The target is a monooxygenase from Actinomycetota. Its binding site consists mostly of strands and adjoining loops, and the binder is a nanobody.

Target sequence: MTDRHVKMVGPVVRGMDADLAEAVIEAVEIDNPGAQVHVDDRGGYIRVSVPQRCRLTQTSLEEALGRPFPLAQLEPSLSAFAGRMNLTDDEIVWYLDRED

Starting nanobody: EVQLAESGGGLVEPGGSLRLSCAASGRISSFYEAGWGRQAPGKQRELVATITSDDKTNYVDSVKGRFTISRDNAKNTVYLQMNSLKPEDTAVYYCNAVQQEDGELRMLSWGQGTQVTVSS

Numbering is sequential along each chain rather than antibody-specific. Initially, binder Glu33, Thr50 and Asn58 gather around target Arg14, while binder Leu47, Met107 and Trp110 meet target Tyr45. All structures and effects on binding are computed, not measured. Each step mutates the parent sequence, meaning the best binder so far, and only improvements are carried forward.

## Step 1: Thr50Met

The prediction for Thr50Met is a setback. In CDR2, Thr50 lies against target Arg14 and hydrogen-bonds to it. Methionine lacks the hydroxyl, which may matter in this parent, but the variant cannot be placed reliably on the target.

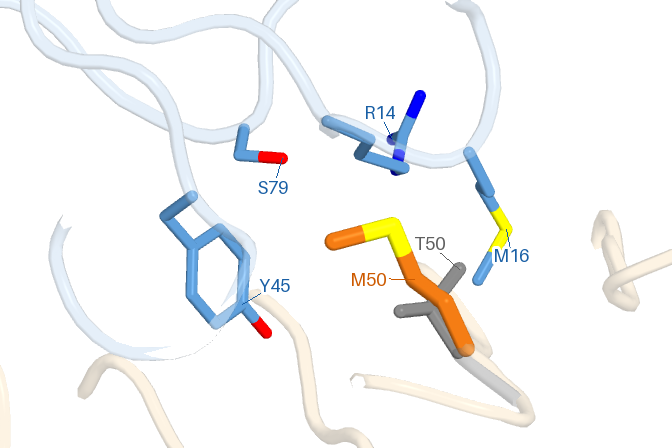
Thr50Met overlaid on the parent pose, with the old side chain gray, the new one orange, and target Arg14, Met16, Tyr45 and Ser79 blue. Each close-up shows one of several predicted models, with close polar atoms joined by dashes; the text goes by what most predictions agree on, which may be fewer bonds.

## Step 2: Asn58Tyr

Asn58Tyr is predicted to be affinity-lowering. Asn58 in CDR2 also rests against target Arg14. A bulky ring may fit poorly there, although no dependable pose shows this.

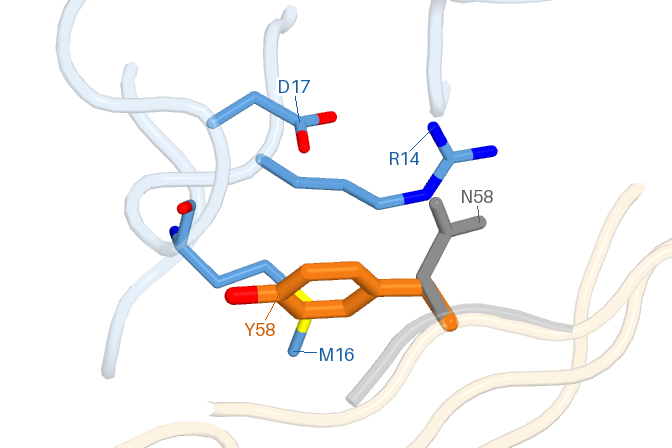
Asn58Tyr overlaid on the parent pose near target Arg14, Met16 and Asp17.

## Step 3: Glu33Lys/Asn58Gln/Tyr59Lys

Glu33Lys/Asn58Gln/Tyr59Lys is expected to make a looser binder. Glu33 in CDR1 forms a salt bridge with target Arg14 and a hydrogen bond to target Tyr45. Lysine would put like charges together, plausibly explaining the uncertain docking, but the two CDR2 mutations may contribute.

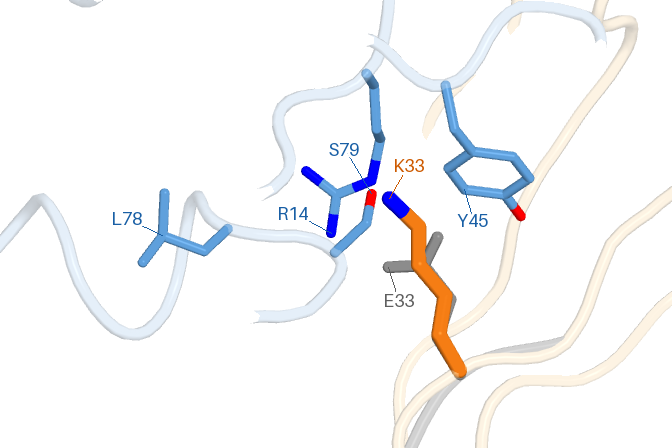
Glu33Lys overlaid on the parent pose near target Arg14, Tyr45 and Ser79.

## Step 4: Asn58Glu/Tyr59Arg/Val98Ile

Asn58Glu/Tyr59Arg/Val98Ile is a computed regression from the parent sequence. Asn58 contacts target Arg14, whereas binder Tyr59 and Val98 only graze target Met16 and Ala80, respectively. Glutamate could in principle pair with the arginine, but no reliable complex emerges, and the cause remains unresolved.

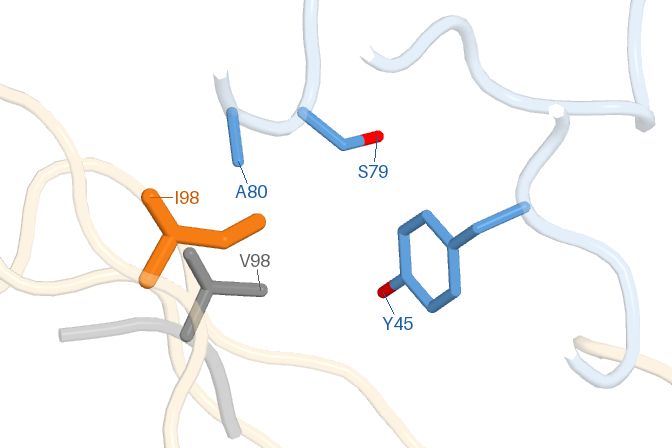
Val98Ile beside target Tyr45, Ser79 and Ala80.

## Step 5: Thr52Glu/Asp102Glu/Gly103Tyr

Thr52Glu/Asp102Glu/Gly103Tyr amounts to a predicted setback. Thr52 in CDR2 brushes target Arg14; in CDR3, Asp102 has no stable partner and Gly103 skims target Phe81 and Gly83. These marginal contacts do not explain why placement becomes uncertain, though losing glycine's flexibility could alter the loop.

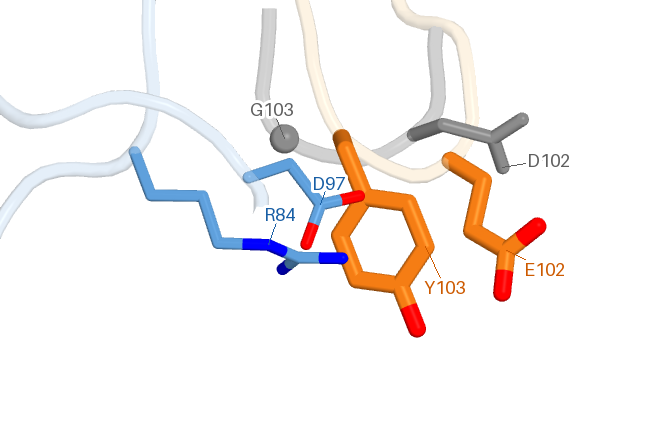
Asp102Glu/Gly103Tyr overlaid on the parent pose near target Arg84 and Asp97.

## Step 6: Tyr32Ser

Tyr32Ser is modelled as affinity-enhancing and enters the parent sequence. The CDR1 tyrosine leans on target Ser79, whereas serine makes no lasting contact. Elsewhere, binder Thr50 and Val60 gain contact with target Met16, and binder Leu105 trades contact with target Ala80 for a backbone hydrogen bond to target Arg47. The smaller residue may let the nanobody settle differently.

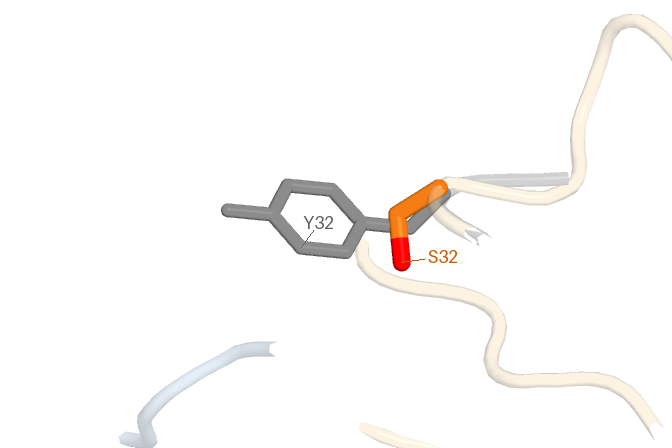
Tyr32Ser, with the old binder overlaid on the new pose and no target residue close enough to draw.

## Step 7: Asn58Tyr/Val98Tyr/Leu105Gln

Asn58Tyr/Val98Tyr/Leu105Gln is expected to make a much looser binder. Asn58 now touches target Met16. In CDR3, Val98 meets target Tyr45, and Leu105 nestles among target Val12, Arg47, Phe81 and Ala82. Crowding the target's tyrosine or putting an amide in this largely nonpolar patch could explain the poorly defined complex, but neither effect is isolated.

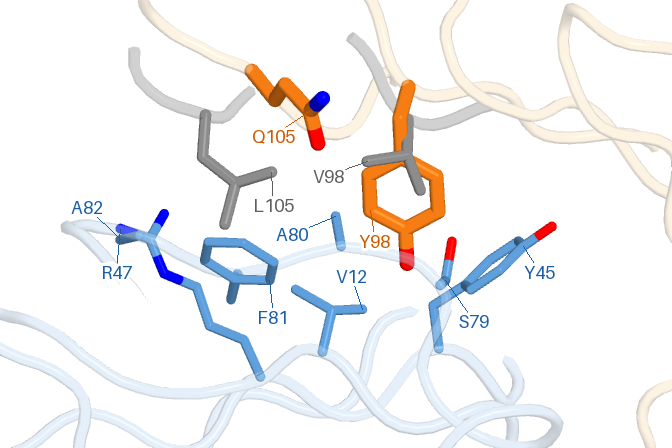
Val98Tyr/Leu105Gln overlaid on the parent pose near target Val12, Tyr45, Arg47 and Phe81.

## Step 8: Asn96Glu

Asn96Glu registers as a regression in predicted binding. At the base of CDR3, glutamate keeps asparagine's contact with target Tyr45 and reaches target Gly43, which binder Trp110 no longer contacts. Its charge gains no hydrogen bond here, so the cost of shedding water may go unrepaid.

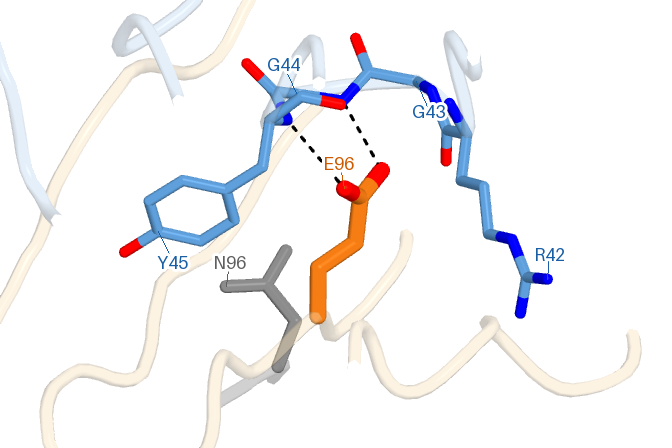
Asn96Glu beside target Arg42, Gly43, Gly44 and Tyr45.

## Step 9: Thr50Met

On the Ser32 parent, the prediction for Thr50Met is a large setback. Thr50 now sits against target Met16, and the variant finds no convincing pose. The longer side chain may be hard to accommodate in this arrangement.

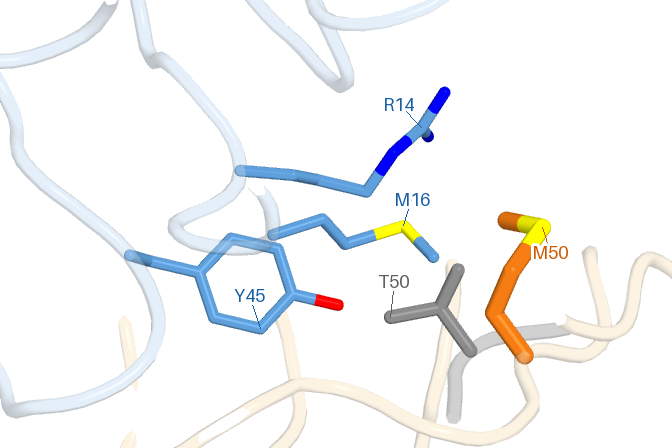
Thr50Met beside target Arg14, Met16 and Tyr45.

## Step 10: Gly35Asp/Leu105Phe/Met107Phe

Gly35Asp/Leu105Phe/Met107Phe is computed to be strongly affinity-lowering. Gly35 in CDR1 grazes target Tyr45, and binder Leu105 occupies the patch around target Val12. Binder Met107 lies along target Arg42, Tyr45 and Arg47, with a backbone hydrogen bond to Arg42. Two rigid rings and a new charge may overfill this region, though the variant's geometry is uncertain.

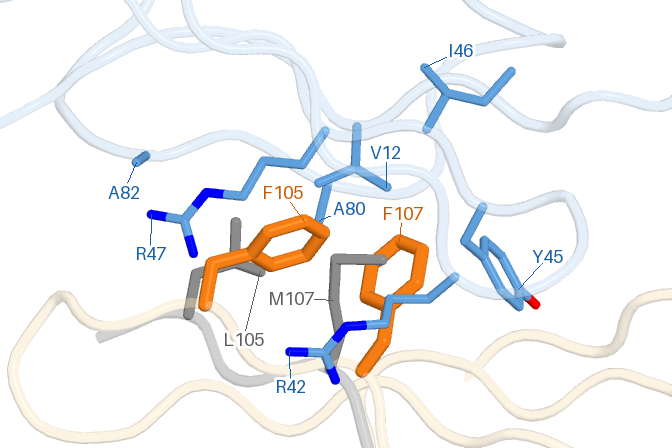
Leu105Phe/Met107Phe overlaid on the parent pose near target Val12, Arg42, Tyr45 and Arg47.

## Step 11: Ala34Val

Ala34Val is expected to make a tighter binder and is retained. The CDR1 alanine scarcely reaches target Tyr45, and valine has no consistent target contact, suggesting an indirect effect through the nanobody's own packing. Binder Asn58 and Gln100 gain contacts with target Arg14 and Ala80, respectively, and binder Gly103 forms a backbone-to-backbone hydrogen bond with target Gly83. In exchange, binder Thr50 leaves target Met16, binder Trp110 leaves target Arg42, and binder Leu105 loses its hydrogen bond to target Arg47.

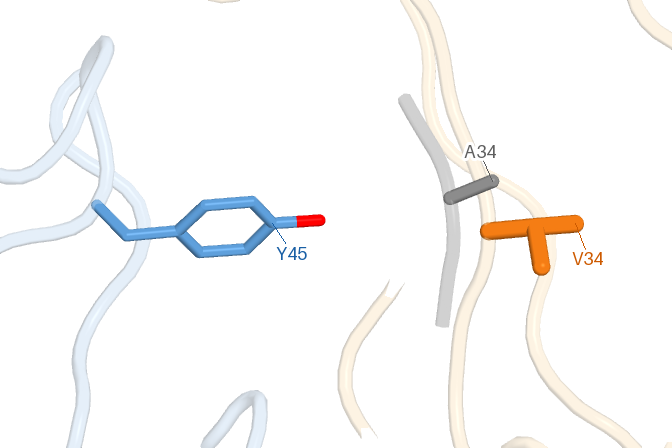
Ala34Val beside target Tyr45.

## Step 12: Asn96Glu

With Val34 present, Asn96Glu is a large computed regression. Asn96 only brushes target Tyr45, so lost contact explains little. An unsatisfied charge is again plausible, but there is no trustworthy pose to inspect.

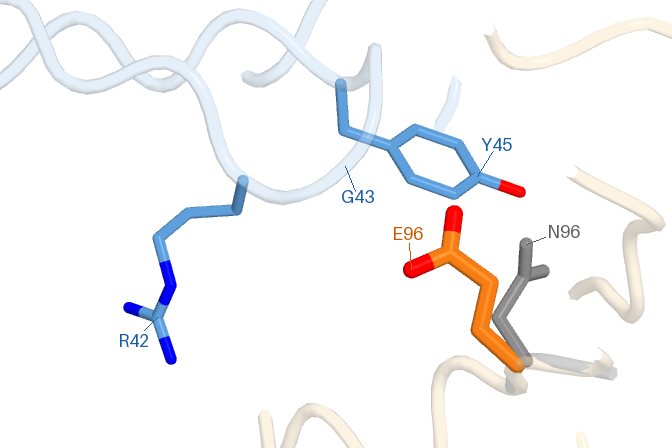
Asn96Glu overlaid on the parent pose near target Arg42, Gly43 and Tyr45.

## Step 13: Glu33Pro

Glu33Pro brings a large predicted setback. Glu33 pairs with target Arg14 and hydrogen-bonds to target Tyr45 and Ser79. Proline cannot replace the carboxylate and also constrains the backbone; either could account for the undefined binding mode.

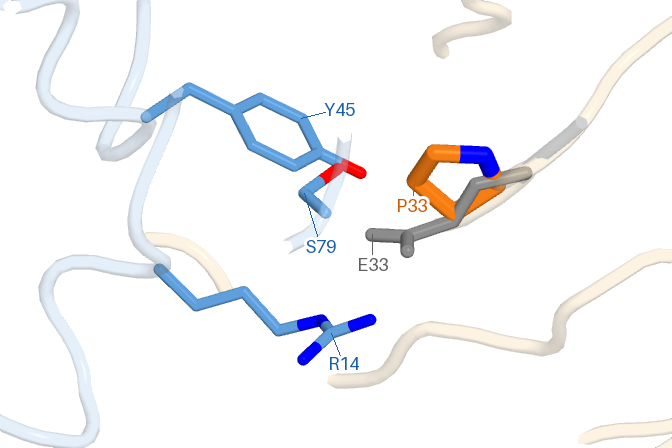
Glu33Pro overlaid on the parent pose near target Arg14, Tyr45 and Ser79.

## Step 14: Val98Ser

Val98Ser is modelled as sharply affinity-lowering. Valine offers a nonpolar surface to target Tyr45. The smaller, polar serine probably covers that ring poorly, and the variant no longer docks convincingly.

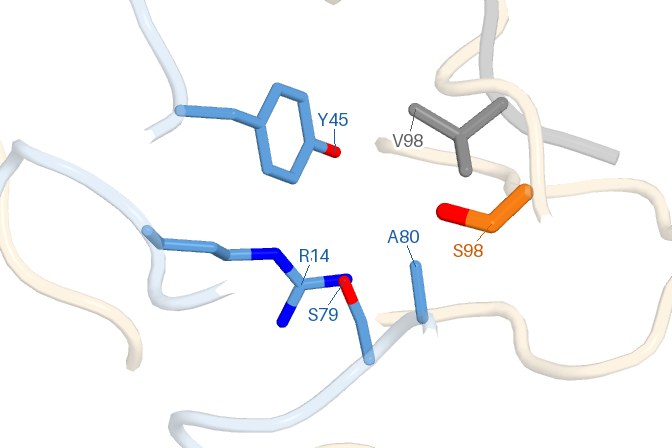
Val98Ser beside target Arg14, Tyr45, Ser79 and Ala80.

## Step 15: Thr50Met/Asn96Glu/Met107Ile

Thr50Met/Asn96Glu/Met107Ile is expected to make a much tighter binder, and all three mutations are retained. Where Thr50 makes only glancing contacts, Met50 presses against target Arg14 and Met16. Where Asn96 grazes target Tyr45, Glu96 contacts target Arg42, Gly44 and Tyr45 and hydrogen-bonds to the backbone of the latter two. Ile107 preserves methionine's interactions with target Arg42 and Tyr45, adding target Ile46, Arg47 and a backbone hydrogen bond to Arg42.

Binder Leu47 and Leu105 also gain backbone hydrogen bonds with target Gly15 and Arg47, respectively, while the contacts gained in step 11 disappear. Thr50Met and Asn96Glu are each unfavorable alone, so the combination may permit a fit that accommodates the methionine and satisfies the carboxylate. Met107Ile is not tested alone and cannot be given the credit.

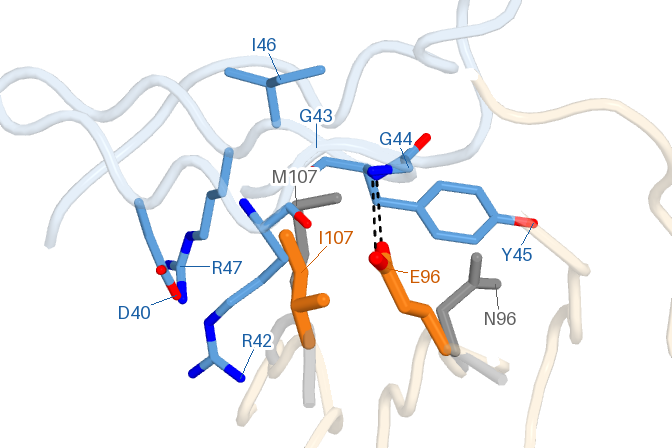
Asn96Glu/Met107Ile, with the old binder overlaid on the new pose, near target Asp40 and Arg42 through Arg47.

## Step 16: Thr52Gln

Thr52Gln is a steep predicted regression from the new parent sequence. Thr52 in CDR2 has only a faint contact with target Arg14, which does not explain why the variant loses a reliable pose.

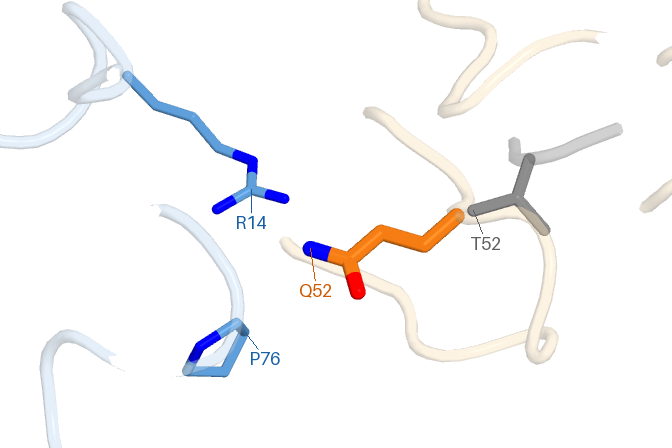
Thr52Gln beside target Arg14 and Pro76.

## Step 17: Tyr59Met/Gln100Tyr/Ser109Glu

The computed outcome for Tyr59Met/Gln100Tyr/Ser109Glu is a large setback. Tyr59 skims target Met16; in CDR3, Gln100 hydrogen-bonds to the backbone of target Phe81, and Ser109 adjoins target Arg42. Losing the glutamine's bond may contribute, but simultaneous mutations and uncertain placement prevent attribution.

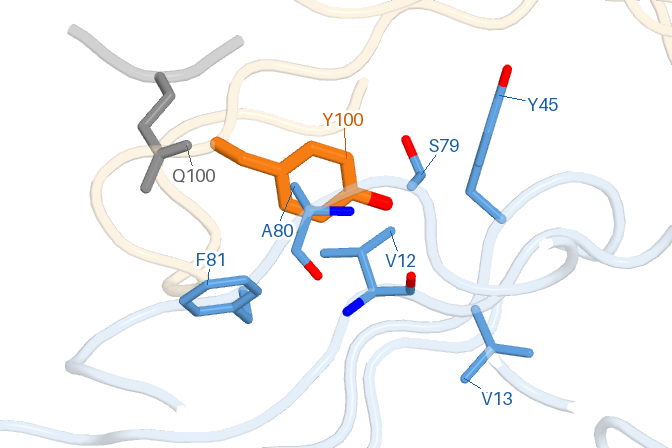
Gln100Tyr overlaid on the parent pose near target Val12, Tyr45, Ala80 and Phe81.

## Final design and target preferences

The best design comes from step 15 and carries Tyr32Ser/Ala34Val/Thr50Met/Asn96Glu/Met107Ile. It is predicted to bind far better than the starting nanobody, with a confidently modelled interface.

Final sequence: EVQLAESGGGLVEPGGSLRLSCAASGRISSFSEVGWGRQAPGKQRELVAMITSDDKTNYVDSVKGRFTISRDNAKNTVYLQMNSLKPEDTAVYYCEAVQQEDGELRILSWGQGTQVTVSS

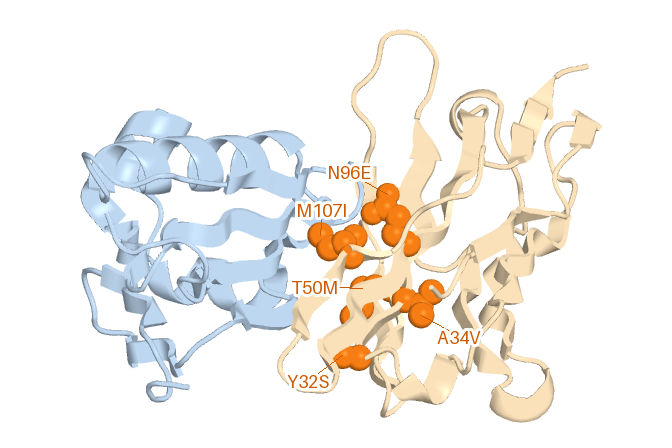
The final complex, with the target pale blue, the binder pale orange and the mutated side chains as orange spheres.

The predictions favor a binder that surrounds target Tyr45 with both polar and nonpolar partners. Binder Glu33 links that tyrosine with target Arg14 and Ser79, binder Val98 covers it, and binder Glu96 bonds to its backbone. Aliphatic side chains carry the flanks: binder Leu47, Met50 and Val60 around target Met16, and binder Leu105 and Ile107 along the strands near target Arg47. Met50 and Glu96 are favored only as a set with Ile107, while Ser32 and Val34 appear to help indirectly.

The predictions argue against proline at binder position 33, serine at 98 and glutamine at 52. Less specifically, they disfavor combinations that reverse the charge at 33, make 105 polar or introduce aromatic rings into CDR3.